An isoleucine on a β-strand of the target lay at the heart of this binding site, ringed by hydrophobic side chains from the binder. The target was a bacterial HicB family antitoxin from a type II toxin-antitoxin system, and the binder was a 125-residue nanobody.

Target sequence: MLAVYQITLEIQQLPEGPYLGTSPELPGLIVQAGTAEEVVALAPGIAKDLIEVMRETGQSLPVGLEPLEHPFRVTVIVPA

Starting nanobody: QVQLVESGGGLVQAGGSLRLSCAASGFTSSILAMAWFRRAPGKEREFVAAIIPSVDITYYADSVKGRFTISRDHAKNTVSLQMNSLRPEDTAVYYCAAVSGSYLPGFSPRAFDYWGQGTRVTVSA

Predicted complex (target, then binder):
């Protein structure tokens, strides 16, 4: 049975134009892409890989990493 | 081509301070992250600190929080590690590492593409 986690993804646009995503719950998750939508799309897979490596190497998961709860909120990006 | 060159290592008594520097050259694309790792005798490389140069966001291993500070020189691709309140267990070879590209999935050595040759730090009791 696979746990489902929720993380906060903080996204900012860099001066050069690309978007950078980081997460306070997963400090080693760093994602950069041409649009904020791409950062959002890439982050879950990278986060999953990071969590799997932590488990495989016997590391404790970060304290702030929480199972997905209901109801939960999602902020969506609406193109102009 | 791509080079990372560490400096500033040496011998220091417990409670003392050292400042390490890492100069980066030869990069043709933006550096996504730079980090310090260390390897104590008989041990694997472990993460110490990292910085995202574009936004100056920093990360620290729990063992060094409050004692070490990573920073960058905005005028150059140089990253520094200020190490205060040094302890004998901080004795190690310290390596500068860097990654360019689109993502970093954690602070493991395998996630970093470029490495310096290391600088030795010895902390005597």
């Amino acid at each position: 049975m696979l746990a489902v986690y929720q993380i906060t993804l903080e996204i900012q646009q860099l001066p050069e134009g690309p978007y950078l995503g980081t997460s306070p719950e997963l400090p080693g998750l760093i994602v950069q892409a041409g649009t904020a939508e791409e950062v959002v799309a890439l982050a879950p897979g990278i986060a999953k890989d990071l969590i799997e490596v932590m488990r495989e190497t016997g590391q404790s998961l970060p304290v702030g990493l929480e199972p997905l709860e209901h109801p939960f909120r999602v902020t969506v990006i609406v193109p102009a | 081509q791509v080079q990372l060159v560490e400096s500033g290592g040496g011998l220091v008594q417990a409670g003392g301070s050292l400042r390490l520097s890492c100069a980066a050259s030869g990069f043709t694309s933006s550096i996504l992250a730079m980090a310090w790792f260390r390897r104590a005798p008989g041990k694997e490389r472990e993460f110490v600190a990292a910085i995202i140069p574009s936004v100056d966001i920093t990360y620290y291993a729990d063992s060094v929080k409050g004692r070490f500070t990573i920073s960058r020189d905005h005028a150059k691709n140089t990253v520094s590690l200020q190490m205060n309140s040094l302890r004998p267990e901080d004795t190690a070879v310290y390596y500068c590492a860097a990654v360019s590209g689109s993502y970093l999935p954690g602070f493991s050595p395998r996630a970093f593409d470029y490495w310096g040759q290391g600088t030795r730090v010895t902390v005597s009791a």

Numbering runs sequentially along each chain and follows no antibody scheme. That isoleucine was the target's I30, and the binder's CDR3 ran alongside it, making backbone hydrogen bonds to target G28, I30 and Q32. Each step applied one or more swaps to the best design so far, called the reference. All structures and outcomes here were computed, and none was measured in the laboratory.

In step 1, the variant with L32I, Y59M, L104F and G106T was predicted to bind less tightly than the reference. Binder L32 had rested against target I30 and Q32, and Y59 against P27, while L104 and G106 supplied backbone hydrogen bonds. The variant could not be placed reliably on the target, and no single swap could be blamed.

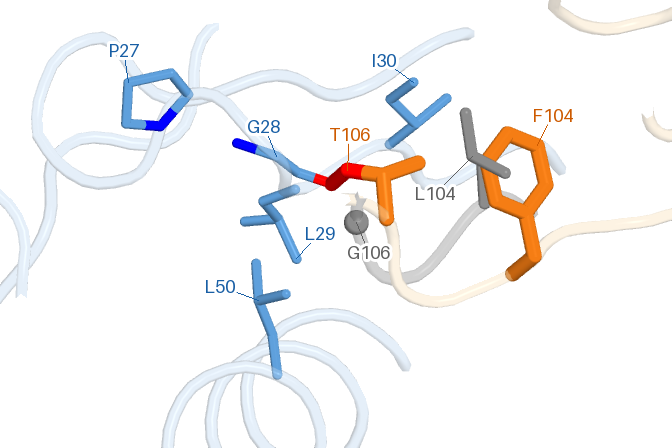
L104F and G106T near target G28, I30 and L50, with old side chains gray, new ones orange and target residues blue. Dashes in these pictures mark polar contacts in a single prediction; the discussion ignores those that don't recur across predictions.

In step 2, P105I in CDR3 yielded a binder expected to grip the target more firmly. Proline had only grazed target G28, I46 and L50, whereas isoleucine settled against I46, D49 and L50 on the target's helix. A hydrophobic side chain that projects farther probably covered surface the proline ring could not. This variant became the reference.

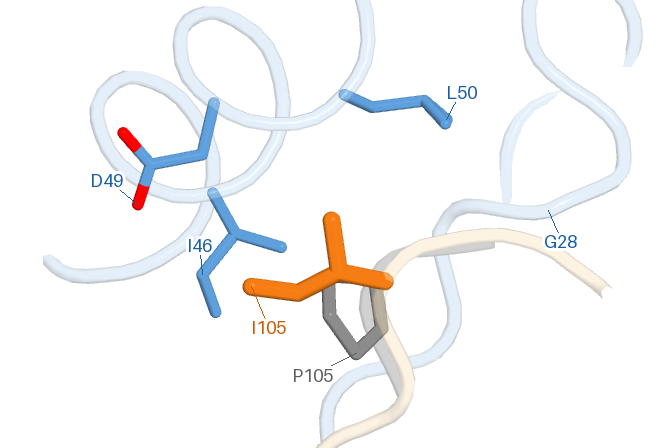
P105I beside target G28, I46, D49 and L50.

Following Y59V in CDR2, step 3 showed greatly impaired binding in the model. Both residues lay against P27 in a target loop, so the contacts alone did not explain the loss. Aromatic rings stack well on proline, and the smaller valine may have been a poor substitute. Tyrosine stayed.

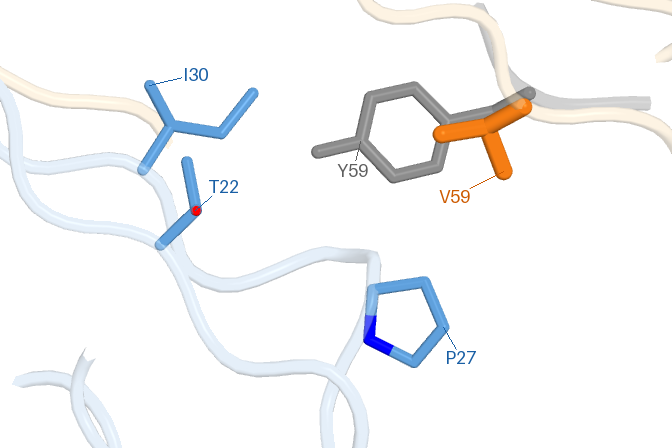
Y59V with target T22, P27 and I30.

The L32F variant of step 4 was predicted to bind less tightly and was dropped. This CDR1 position kept its contacts with target I30 and Q32 and added L20, while binder S102 gained packing against Q32. Added contact thus brought no benefit, perhaps because the rigid ring fitted the strand surface less comfortably than leucine.

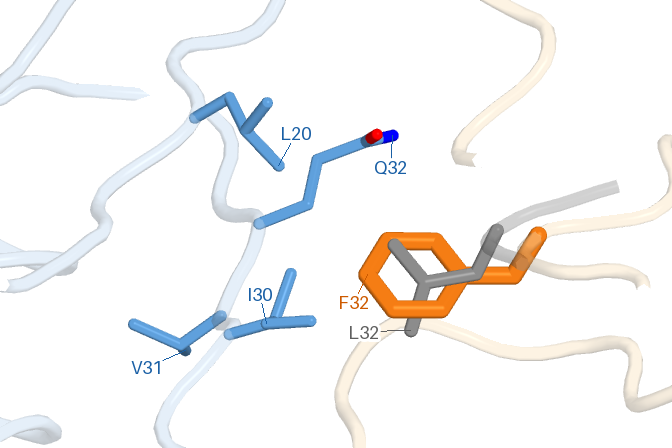
L32F with target L20, I30 and Q32.

In step 5, L32H, I52N, I57Q and S102T yielded a binder with a far weaker computed grip, and it was discarded. No dependable bound arrangement emerged. Binder L32 and I52 had together covered target L20, I30 and Q32, so polar replacements plausibly suited that largely greasy patch badly, though the swaps were not tested apart.

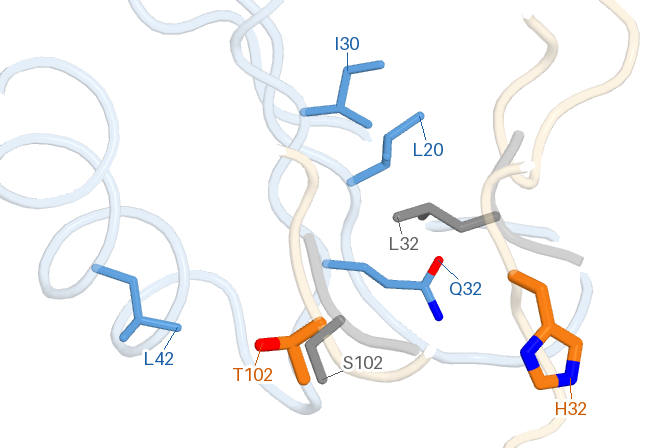
S102T and L32H near target L20, I30 and Q32.

Following V55Y in step 6, predicted binding was essentially unchanged. In CDR2, valine had touched target Q12 and L20. Tyrosine also reached Q13 and L14 and hydrogen-bonded to the backbone of P18, but binder S54 lost its contact with L14. Gains and losses may have cancelled, and the reference stood.

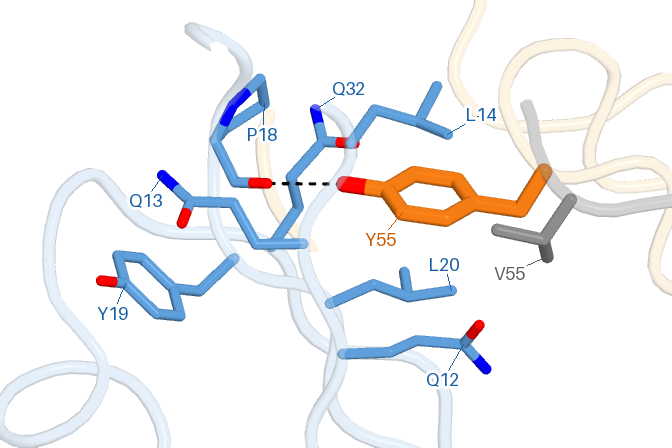
V55Y among target Q12, Q13, L14, P18 and L20.

The step 7 variant, with S54I, V55F, Y103I and G106H, was predicted to bind far less tightly and was set aside. Its position on the target was uncertain. Binder G106 had bonded backbone to backbone with target G28, a close approach that may leave no room for histidine, but the other swaps could also have contributed.

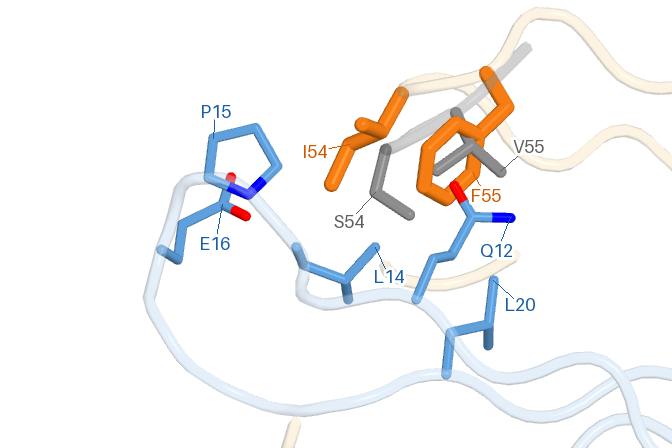
V55F and S54I near target Q12, L14 and L20.

In step 8, F107A yielded a binder expected to grip far less firmly. This CDR3 phenylalanine had lain across target P27, G28 and I30, and without it the model found no convincing complex. Because glycine has no side chain, G28 probably offered a flat landing for the ring that alanine was too small to cover. F107 was retained.

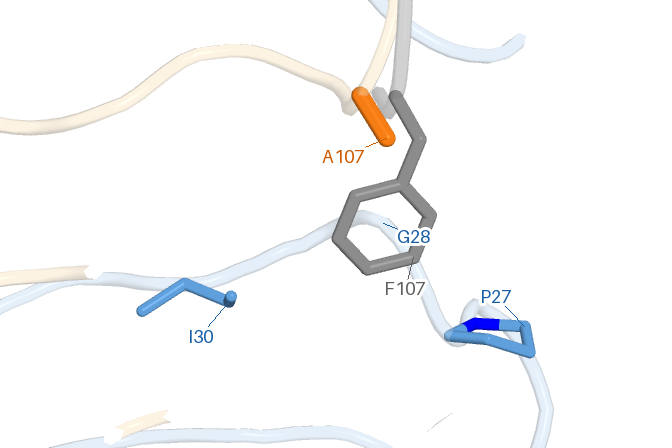
F107A overlaid on the reference's pose, with target P27, G28 and I30.

Following I52F, S54Y, Y103P and G106Y in step 9, modelled binding was severely impaired, and the reference held. There was no trustworthy structure to read. Proline may have distorted CDR3 where Y103 had met target I46, or tyrosine may have crowded the place of binder G106, but neither effect was isolated.

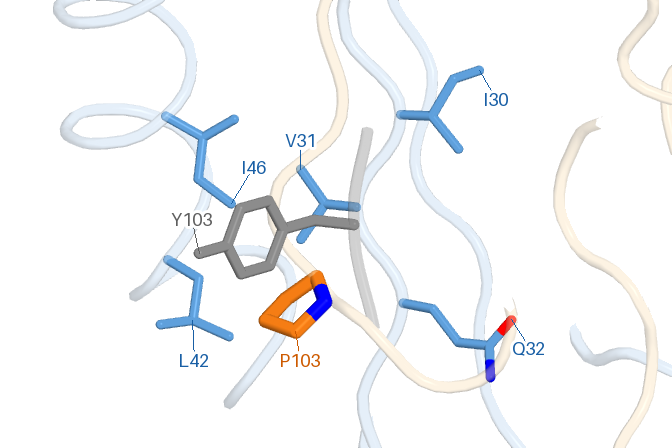
Y103P near target V31, Q32 and I46.

The I52Y variant of step 10 was predicted to bind about as tightly as the reference and was not adopted. This CDR2 residue kept target I30, exchanged L20 for T22 and gained a hydrogen bond to the backbone of G28. Binder F107 meanwhile lost touch with I30, suggesting an even trade.

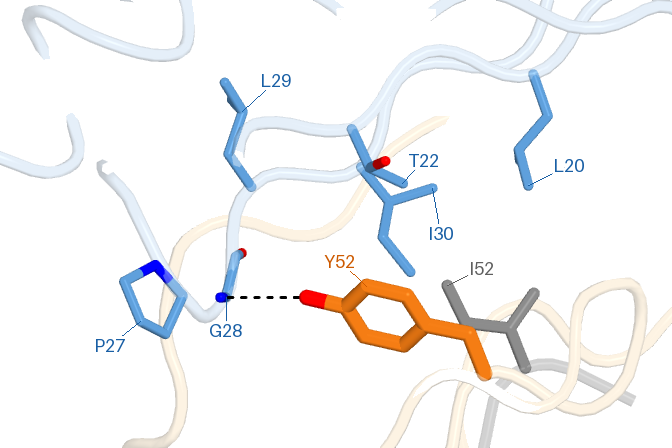
I52Y with target L20, T22, G28 and I30.

In step 11, V55T yielded a binder expected to grip about as firmly. Threonine gave up target Q12 but stayed against L20, probably because its branched shape resembles valine's. With tyrosine also tolerated, this looked like a permissive position. The reference kept valine.

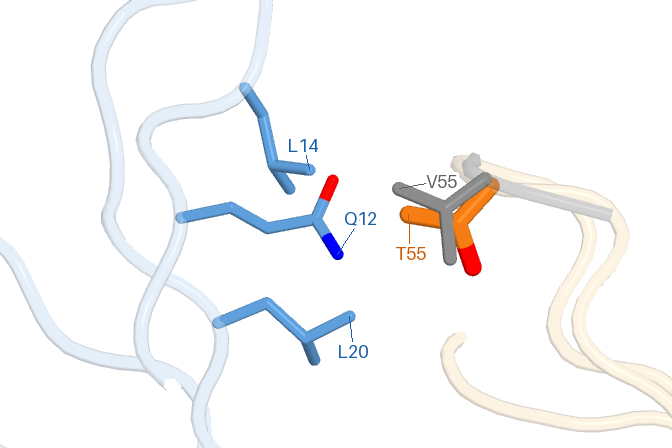
V55T with target Q12, L14 and L20.

Following S108F in step 12, the complex showed improved predicted binding. Serine at this CDR3 position had made no lasting contact, but phenylalanine reached target L50, V53 and Q59. Binder R110 also came to rest on V53, although F107 lost I30. Burying more of the helix's hydrophobic face likely drove the gain, and the variant became the reference.

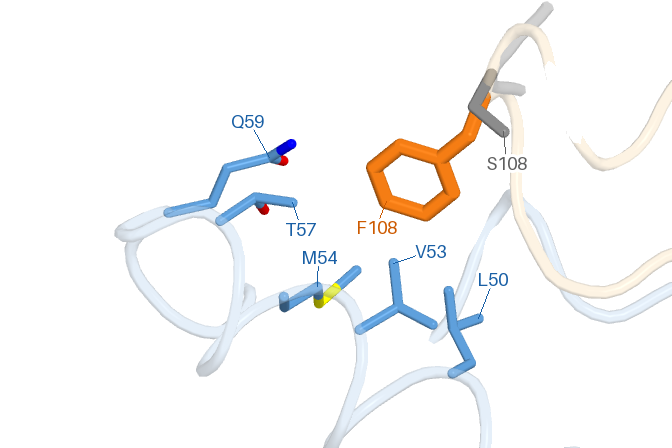
S108F beside target L50, V53, M54 and Q59.

The step 13 variant, with V55T, I57R, S102N and I105P, was predicted to bind far less tightly and was rejected. Binder R57 gained a salt bridge to target E10 and a hydrogen bond to T22. However, proline surrendered isoleucine's packing on target D49 and L50, and binder I52, T55, F108 and R110 also lost contacts. Given step 2, the return of proline was a likely contributor.

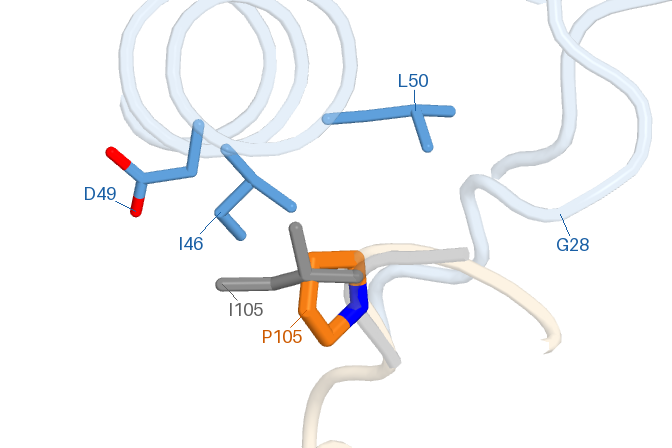
I105P beside target I46, D49 and L50.

In step 14, S102N alone yielded a binder with much the same computed grip, so the reference stood. Either residue made the hydrogen bond to target Q32, as one would expect of a bond between backbones. This swap was therefore unlikely to explain the previous step by itself.

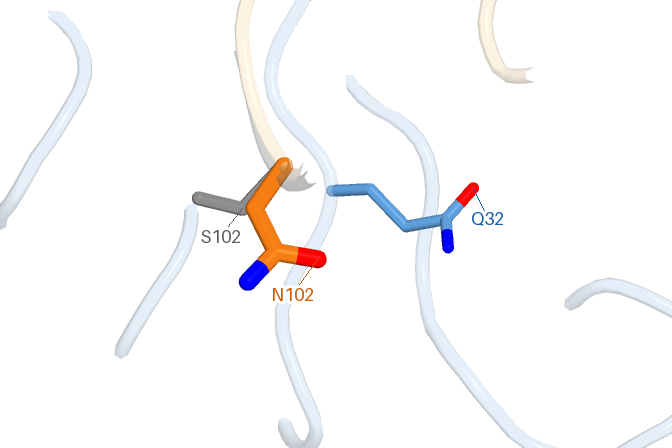
S102N with target Q32.

Following A33V, S54A, S102N and I105F in step 15, modelled binding improved, and all four swaps entered the reference. In CDR1, V33 pressed on target I30, which alanine had merely brushed. Binder A54 still met L14, and N102 kept its backbone bond. F105 shifted from target D49 and L50 to V53, while binder F108 exchanged Q59 for M54. Better hydrophobic packing on strand and helix was a plausible cause, but no swap could take sole credit.

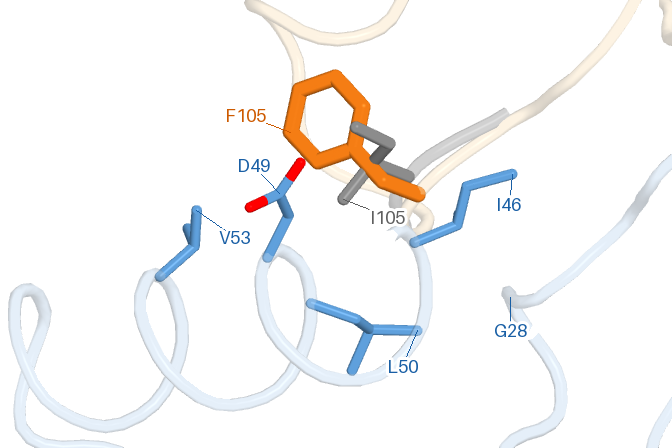
I105F with target D49, L50 and V53.

The Y103I variant of step 16 was predicted to bind less tightly, so tyrosine remained. Both side chains met target I46, and the variant even added contacts from binder Y59 to I30 and from N102 to Q32. The contacts did not account for the decline, though the broad ring may have shielded I46 better.

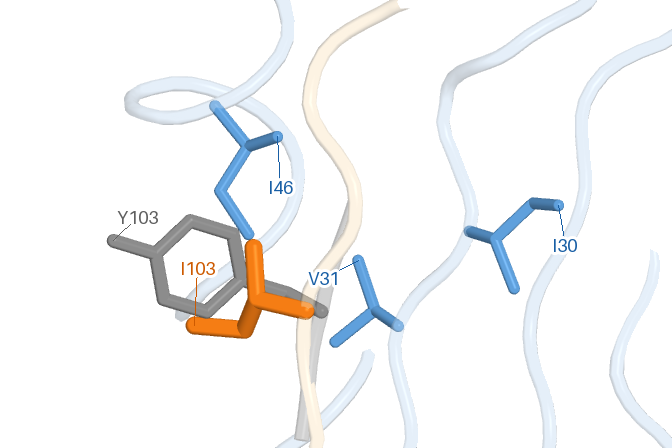
Y103I near target I30, V31 and I46.

The best design overall came from step 15. It differed from the start by A33V, S54A, S102N, P105F and S108F, and it was predicted to bind far better, with a confidently modelled interface.

Final nanobody: QVQLVESGGGLVQAGGSLRLSCAASGFTSSILVMAWFRRAPGKEREFVAAIIPAVDITYYADSVKGRFTISRDHAKNTVSLQMNSLRPEDTAVYYCAAVSGNYLFGFFPRAFDYWGQGTRVTVSA

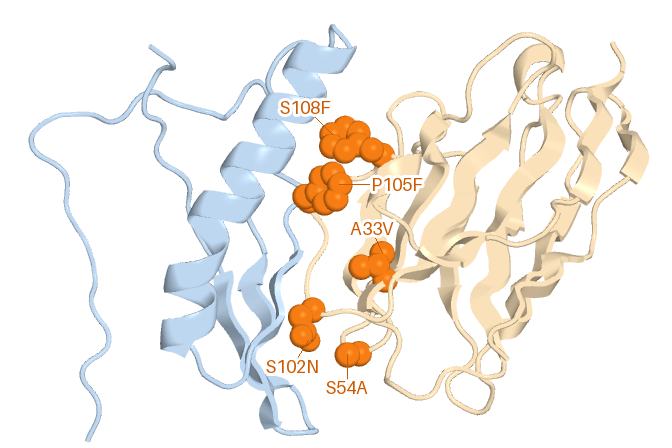
The whole final complex, with the target pale blue, the binder pale orange and side chains that differ from the start as orange spheres.

Taken together, the predictions favored a binder whose CDR3 backbone, at positions 102, 104 and 106, paired with target Q32, I30 and G28. Around that pairing they favored aromatic rings, with binder Y59 and F107 on the P27 loop and Y103 on I46. The gains involved large hydrophobic side chains at binder 105 and 108, facing the helix around L50, V53 and M54, beside a final salt bridge from binder R110 to target E56. Aliphatic residues at binder 32, 33, 52 and 104 enclosed I30, while positions 52, 55 and 102 tolerated some variety.

The predictions argued against replacing those aromatic rings with smaller side chains, or placing phenylalanine at 32 or proline at 105. Polar replacements at both 32 and 52, and any side chain at 106, also looked risky, although that evidence came only from combined swaps.